A minibinder against a uracil-DNA glycosylase-like domain

The binder covers a varied surface on its target, a uracil-DNA glycosylase-like domain-containing protein. A hydrophobic patch lies among serine-rich loops and beside a helix that carries positively charged side chains. The binder is a helical protein of 63 residues whose second helix makes most of the contacts. Every structure and binding outcome described here comes from computational prediction, and none has been measured.

Target sequence: MTKEVHHIEPVFDENSRILILGSFPSVKSREGNFFYHHPQNRFWKVIAAVTGCEIPCTIEEKKTLLLKNRIAIWDVIASCEIEGSSDSSIKNVVPNDIDRILNMGKIENIYTNGGTASRLYRKYCQKKTGMEDVKLPSTSPANASYSLERLVKEWHIITG

Starting binder: SLYEFLKSYFIQRNGDEELLEEVYFDFLIYLSSRGLSLEKDNFTREEILSIFKEFLKEEYGIQ

Predicted structure:
């Protein structure tokens, strides 16, 4: 049994207006020590497009893009346990305390990046926060049914 | 194995093999989000595949 822990600090400040939540960082994101690090993940291209900004390359540029556009990011799961090897199960999910971000006082909307993130938010977080999420199509490269253009169209809601 | 079984289906549906490890991890998270356990619920391979199809459709729009 292997414990997996979310080591990536959330990005937010007192001016953040929206919060975007994923499920748990991917293997690539955990290895790269930042959100949506997989080179094929379209998150950063989508954020750049909907905000009218240049695509960020470094972690510092990504943080700057988010904070200047009043966007906070985190994930629902703080830790979980993986039992087994090839037929693994996820156990003992510990959610993040979303109020850590909400207590800064300006979050107006919570968006979830994909359906699994939305389901986890509703299961573990929504009762405590008192806020409904708005589900968005996943930026994952595995979401082959969504072109970058379609993602940008659907994600444009975060600006408005 | 279950992994190899689901891999075959994912590739058949034009899934990118490079993404399989992350897709499988996401599937395990999805199962947990639904309160389902591969260990405890004694699913047949056909039942697991049915759930995997729901996951692919719901999360990735894959038919």
């Amino acid at each position: 049994m292997t414990k997996e822990v979310h080591h990536i600090e959330p990005v937010f400040d007192e001016n953040s207006r929206i919060l975007i939540l994923g499920s748990f960082p991917s293997v690539k994101s955990r290895e790269g020590n930042f959100f949506y690090h997989h080179p094929q993940n379209r998150f950063w291209k989508v954020i750049a497009a909907v905000t009218g900004c240049e695509i960020p390359c470094t972690i510092e540029e990504k943080k700057t893009l988010l904070l200047k556009n009043r966007i906070a990011i985190w994930d629902v799961i703080a830790s979980c346990e993986i039992e087994g090897s090839s037929d693994s199960s996820i156990k003992n999910v510990v959610p993040n305390d979303i109020d850590r971000i909400l207590n800064m006082g300006k979050i107006e909307n919570i968006y979830t990046n994909g359906g699994t993130a939305s389901r986890l938010y509703r299961k573990y977080c929504q009762k405590k926060t008192g806020m409904e999420d708005v589900k968005l199509p996943s930026t994952s490269p595995a979401n082959a049914s969504y072109s970058l253009e379609r993602l940008v169209k659907e994600w444009h809601i975060i600006t408005g | 194995s279950l992994y190899e079984f689901l891999k075959s289906y994912f590739i058949q549906r034009n899934g990118d093999e490079e993404l399989l490890e992350e897709v499988y991890f996401d599937f395990l998270i999805y199962l947990s989000s639904r309160g389902l356990s591969l260990e405890k619920d004694n699913f047949t391979r056909e039942e697991i595949l049915s759930i995997f199809k729901e996951f692919l459709k719901e999360e990735y729009g894959i038919q």

At the outset, binder F25, L28 and I29 cover target F24, I77, I82 and I90, while binder E59 reaches from the third helix to target G115 and T116. Edits always refer to the binder. Each variant is made from the baseline, the best design so far, and compared with it.

It is through I29D that the binder is first modified, and its predicted affinity falls sharply. Binder I29, on the second helix, rests against target I77, I90 and T116, whereas the aspartate variant cannot be placed reliably. Burying a carboxylate among nonpolar side chains probably strips it of water with little in return. The starting design remains the baseline.

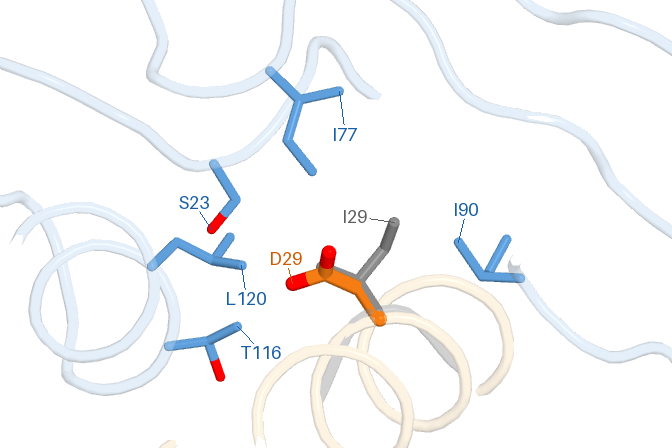
I29D overlaid on the earlier pose, with the old side chain gray, the new one orange and target S23, I77, I90, T116 and L120 blue. Here and below, any dashes link polar atoms that lie close in one sampled model; only those that persist from model to model count as bonds in the text.

Here's the takeaway for F25M with I29K: predicted binding deteriorates severely. Binder F25 had leaned on target F24 and I82, a helical turn from binder I29, and now no dependable arrangement emerges. A positive charge may suit the hydrophobic patch as poorly as a negative one, though losing the aromatic ring could also matter. Both edits are dropped.

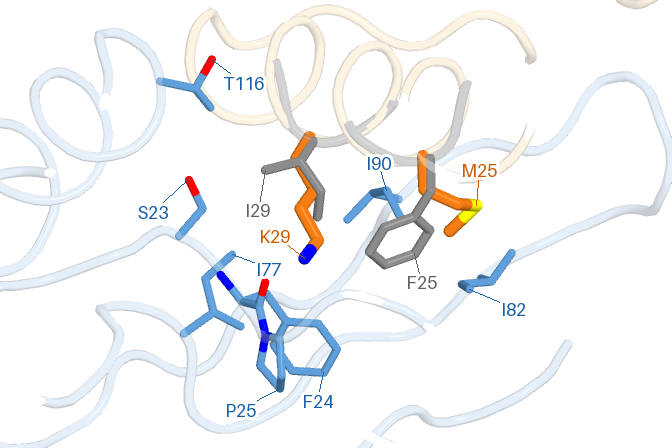
F25M and I29K overlaid on the earlier pose, near target F24, I77, I82 and I90.

Under E59R, the interface is expected to become much weaker. Binder E59 touches target G114 and hydrogen-bonds to the backbone of G115 and T116, as well as the T116 hydroxyl. Backbone NH groups at the start of a helix welcome a carboxylate. Arginine cannot accept their bonds, which may be why the variant finds no convincing placement. Glutamate stays.

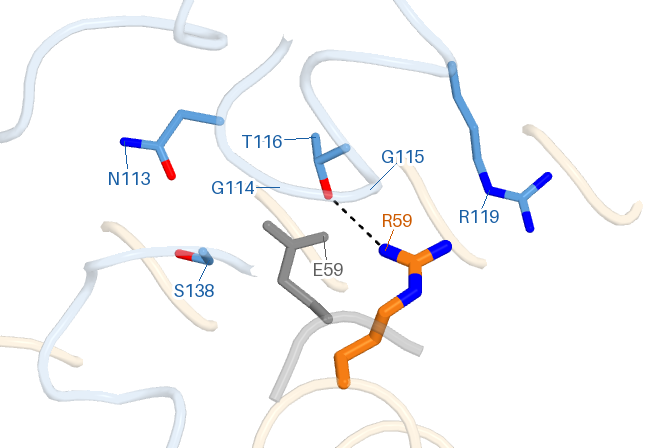
E59R beside target G114, G115, T116 and R119.

With D26Q and L38I, the binder's modelled engagement with the target likely intensifies. On the second helix, D26 had no lasting partner, while Q26 hydrogen-bonds to target S23. In the binder's loop, L38 only grazed target S88 and S89, and I38 makes no consistent contact. The neutral amide and its new bond offer the more plausible explanation, but neither edit is tested alone. Both enter the baseline.

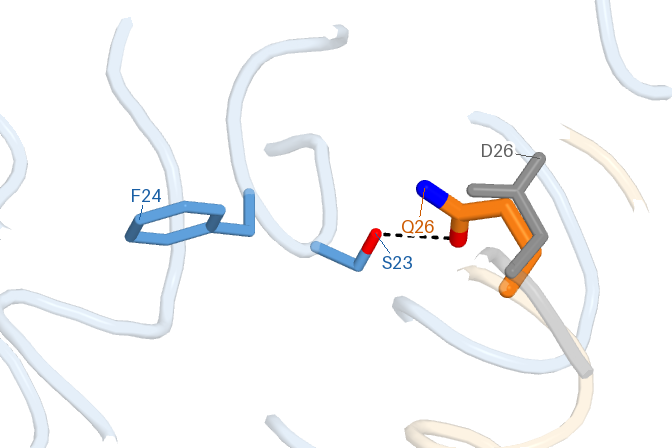
D26Q beside target S23 and F24.

Next come F25L, Q26L and Y60W. Predicted affinity for the target: worsened. The smaller L25 merely brushes target F24 and I82, where the ring had sat firmly. Binder L26 trades the bond to target S23 for contact with T116, while W60, on the third helix, still lies against target A142 and N143. Looser packing and the lost bond could each contribute. The baseline is unchanged.

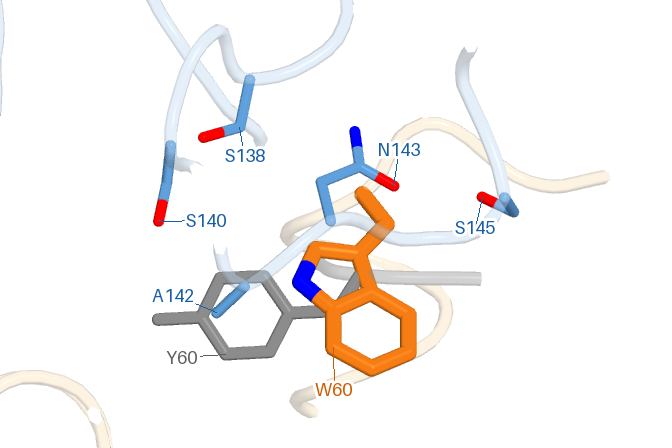
Y60W near target S140, A142 and N143.

L28V, R34K and E59Y together: a far worse binder, by prediction. In the baseline, binder L28 meets target S88 and I90, and binder R34 lies against target R119. The variant has no trustworthy pose to inspect. Removing the carboxylate at binder position 59 is a reasonable suspect given E59R, although the other edits may share the blame. None is kept.

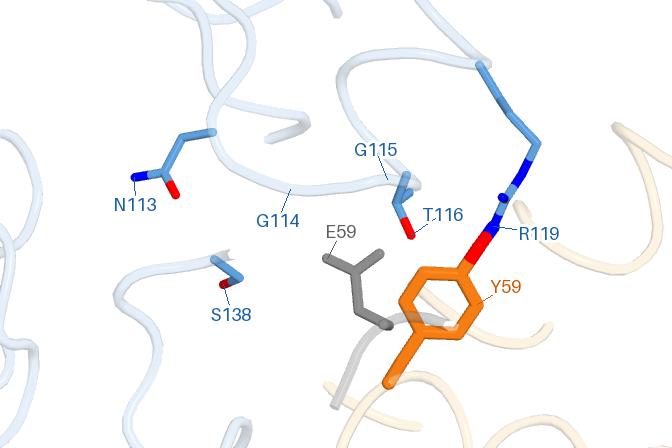
E59Y beside target G114, G115, T116 and R119.

When the binder is modified through L28V and R34Q, its computed affinity falls. The shorter V28 keeps target I90 but exchanges S88 for S89. Binder Q34 replaces a close approach of like charges with a hydrogen bond to target R119, which looks favorable, so the contacts do not readily explain the loss. Valine's shorter reach and lower helix propensity are possible causes. The baseline stands.

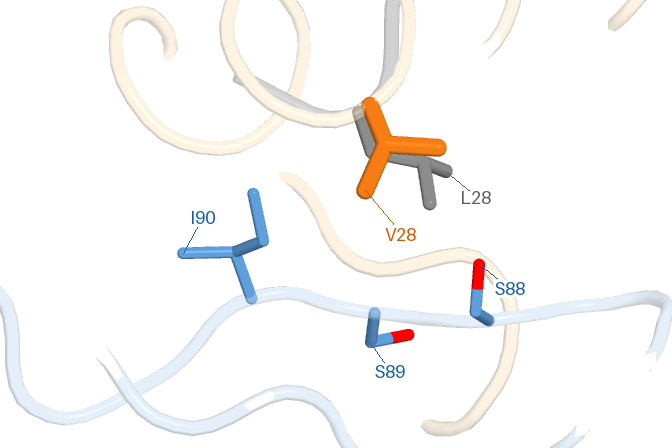
L28V beside target S88, S89 and I90.

The takeaway for E22D, S32H and E59D is that modelled binding deteriorates. On the second helix, D22 retains the bond to the backbone of target V27. Binder H32 reaches target V93 and Y124 but loses the serine's backbone bond to target K123. Binder D59 holds the hydroxyl of target T116 while letting go of the neighboring backbone. The lost bonds may outweigh the additions, and all three edits are discarded.

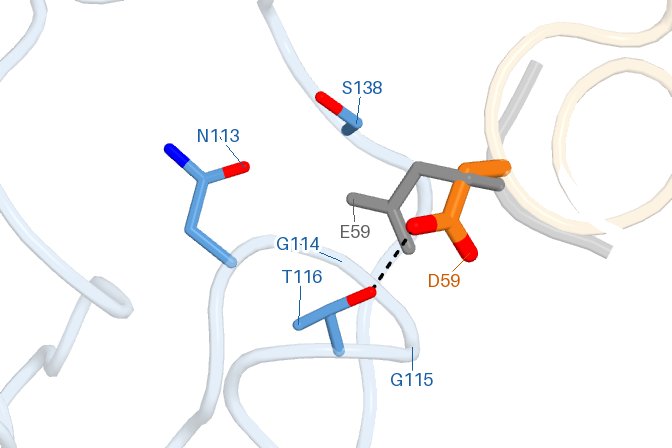
E59D near target G114, G115 and T116.

Now take L2H, E39I and E59D. Predicted affinity: maintained. On the first helix, H2 bonds to target D87 through its own backbone, as leucine did. In the loop, binder I39 gives up a salt bridge to target K91 but sheds a like charge near E83 and settles against E83, S88 and S89. This time binder D59 keeps the backbone bonds to target G115 and T116, suggesting that the shorter acid can serve. Without a gain, the baseline stays.

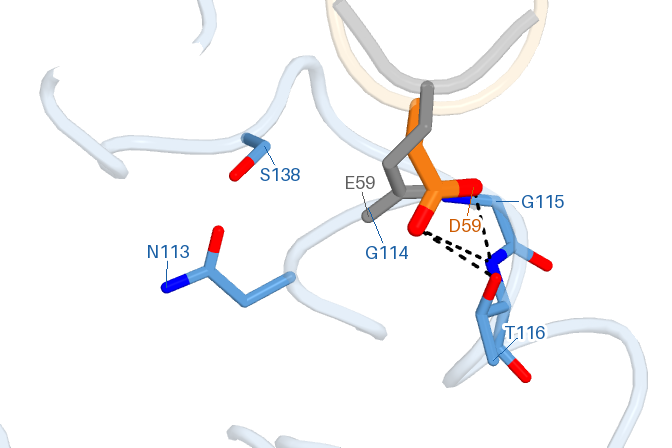
E59D with target N113, G114, G115, T116 and S138.

L19Q, I29L and E59D: no real change in expected binding. On the second helix, Q19 preserves leucine's contact with target P141 and A142 and adds a hydrogen bond to target Q40. Binder L29 keeps target I90 but loses T116 and L120, and binder D59 still bonds to target T116. Small gains and losses may cancel. These edits are not carried forward.

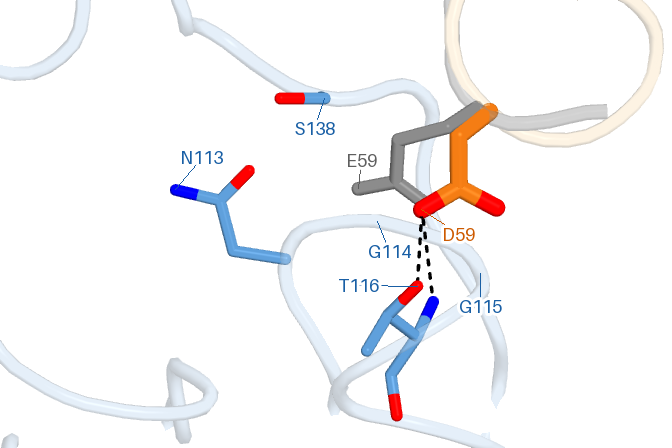
E59D alongside target G115, T116 and S138.

Under L19K, the interface is predicted to become far weaker. Binder L19 sits on target P141 and A142, and with lysine there the complex has no reliable geometry. Glutamine was tolerated in the previous combination, so polarity alone seems an unlikely cause. A full positive charge on a longer side chain may fit this small nonpolar surface poorly. Leucine is retained.

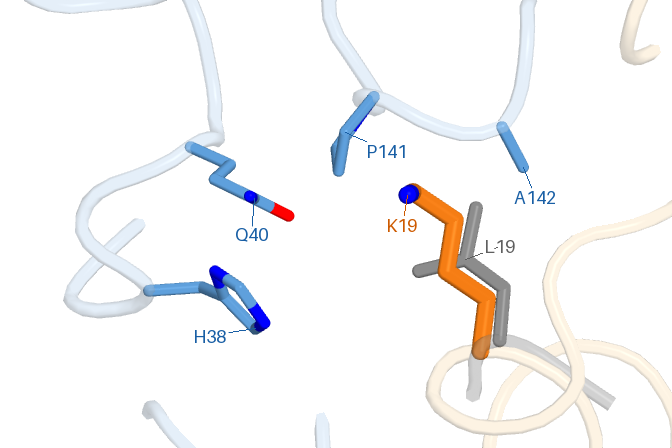
L19K near target H38, Q40, P141 and A142.

The S33V variant's engagement with the target likely intensifies, according to the prediction. Binder S33, on the second helix, contacts target R119 and L120. Valine keeps both, extends to target K123 and bonds to it through the backbone, as binder S32 loses its own such bond. Binder I29 also regains target I77. Valine probably offers a better nonpolar match to the leucine and the hydrocarbon stems of the two basic residues. This edit acts alone, so it earns the credit and joins the baseline.

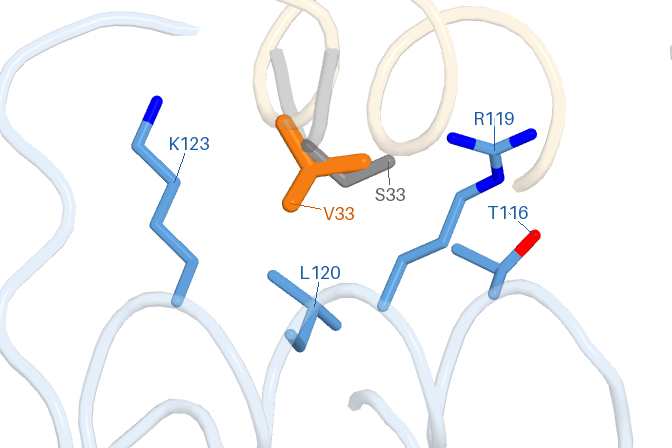
S33V among target T116, R119, L120 and K123.

It is through Y3W, R13K and I29L that the binder next changes, and its predicted affinity rises. On the first helix, Y3 only skimmed target S86, whereas W3 makes a backbone hydrogen bond to target D87. Binder position 13 has no regular target contact with either side chain. Binder L29 keeps target I77, I90 and L120 while leaving T116. Elsewhere, binder E22 and Y24 gain bonds to target S140 and S88, respectively. The binder may be seating itself better overall, but no single edit can be credited. All three join the baseline.

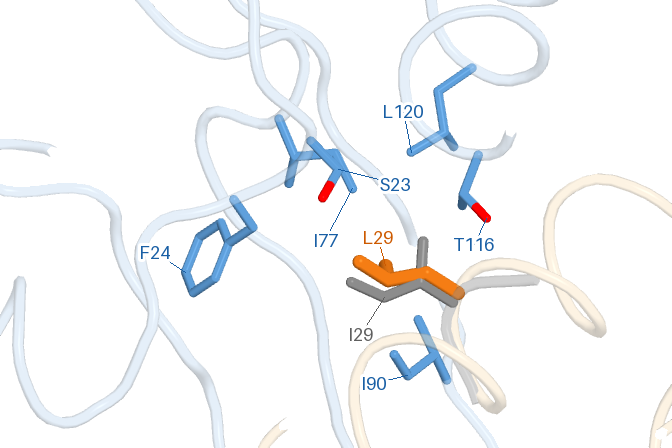
I29L among target I77, I90, T116 and L120.

For S32D, V33A and E59D, the takeaway is that computed binding holds steady. Binder D32 stays on target I90 and adds a salt bridge to K123 and a hydrogen bond to Y124. The smaller binder A33 loses target K123, while binder D59 preserves the bonds to target G115 and T116. The new charge pair may offset the reduced packing. The baseline does not move.

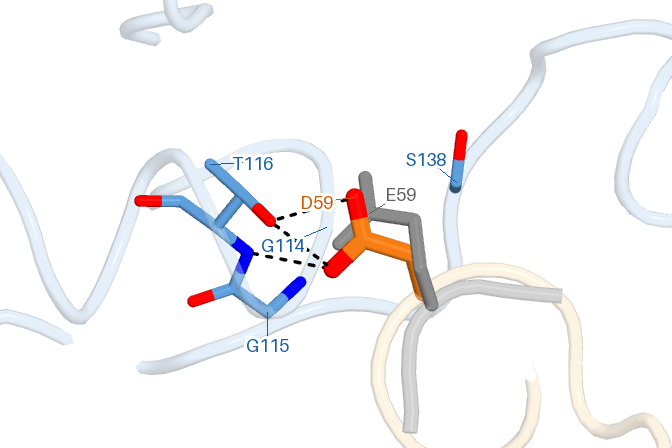
E59D beside target G114, G115, T116 and S138.

Under E59Y alone, the modelled interface becomes much weaker. Tyrosine still lies against target G115 and T116, but the glutamate's hydrogen bonds vanish, and binder Y30 loses contact with target R119. Taken with the arginine and aspartate variants, this suggests that the site needs a carboxylate and that simply filling the space is insufficient. The edit is rejected.

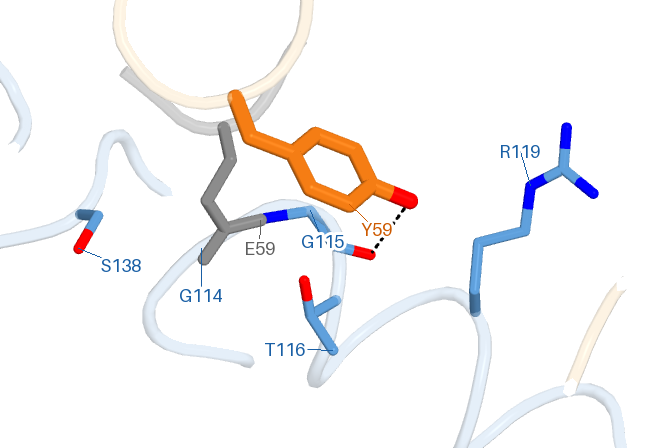
E59Y near target G115, T116 and R119.

With Q26M, Y30F and S32H, all on the second helix, predicted engagement likely fades. Binder M26 touches target S23 without glutamine's hydrogen bond. Binder F30, lacking the hydroxyl, leaves target R119 and scarcely reaches T116. Binder H32 gains bonds to target I90 and Y124, but binder V33 loses its bond to target K123. Both variants containing H32 have now fared worse, as have both with a nonpolar residue at position 26, though neither change is isolated. The baseline is kept.

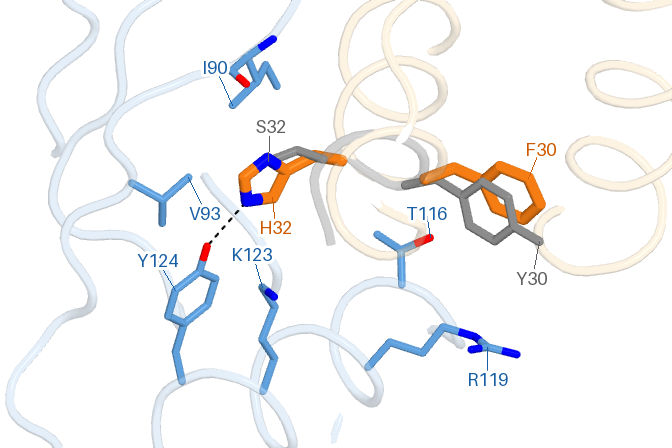
S32H and Y30F near target I90, V93, R119, K123 and Y124.

Consider F5Y. Expected affinity for the target: maintained. This first-helix position makes no sustained contact with the target before or after the edit, so the added hydroxyl presumably has nothing there to act on. The baseline keeps phenylalanine.

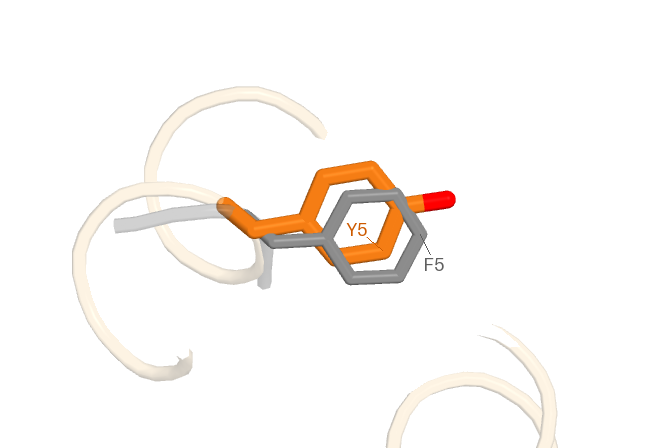
F5Y, with no target residue close enough to be drawn.

E39A: essentially no change in predicted binding. In this baseline, the loop glutamate has only glancing contact with target E83, G84, D87 and S89. Alanine bonds to target S89 through its backbone, which requires no particular side chain. The glutamate appears dispensable, but removing it brings no advantage and the edit is left out.

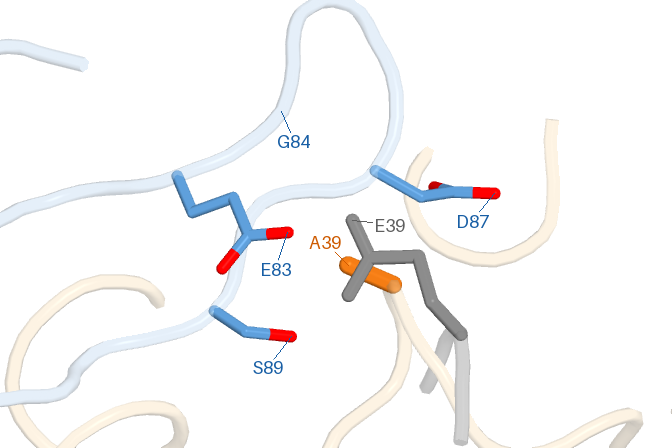
E39A near target E83, G84, D87 and S89.

The best design overall carries Y3W, R13K, D26Q, I29L, S33V and L38I. It is predicted to bind far better than the starting design, and its interface is modelled with confidence.

Final binder: SLWEFLKSYFIQKNGDEELLEEVYFQFLLYLSVRGLSIEKDNFTREEILSIFKEFLKEEYGIQ

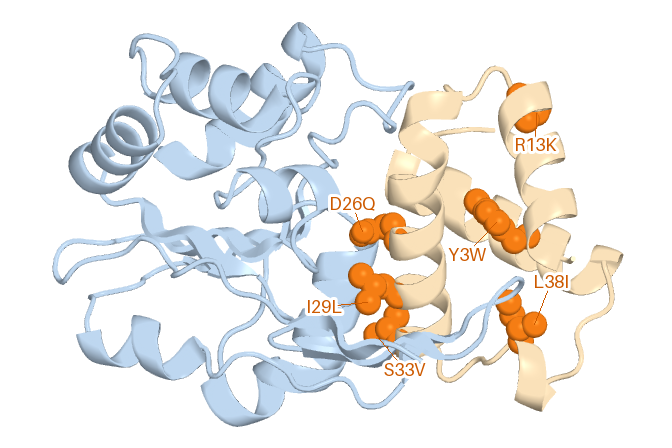
The whole final complex, with the target pale blue, the binder pale orange and the side chains that differ from the start as orange spheres.

The predictions favor a nonpolar face on the binder's second helix. Binder F25, L28 and L29 cover target F24, I77, I82, I90 and L120, and valine does better than serine at binder position 33, beside target R119, L120 and K123. Binder position 29 accepts isoleucine or leucine, and position 19 suits an uncharged side chain that can rest on target P141 and A142.

Around that face, the predictions favor well-placed hydrogen bonds. The clearest requirement is a carboxylate at binder position 59 facing target G115 and T116, with glutamate the consistent choice and aspartate tolerated in several combinations. Binder Q26 against target S23 is also supported, though only by combined edits. Avoid charge at binder position 29, lysine at 19, and arginine or tyrosine at 59. On less direct evidence, be wary of shrinking binder F25 or L28, making position 26 nonpolar, or placing histidine at 32.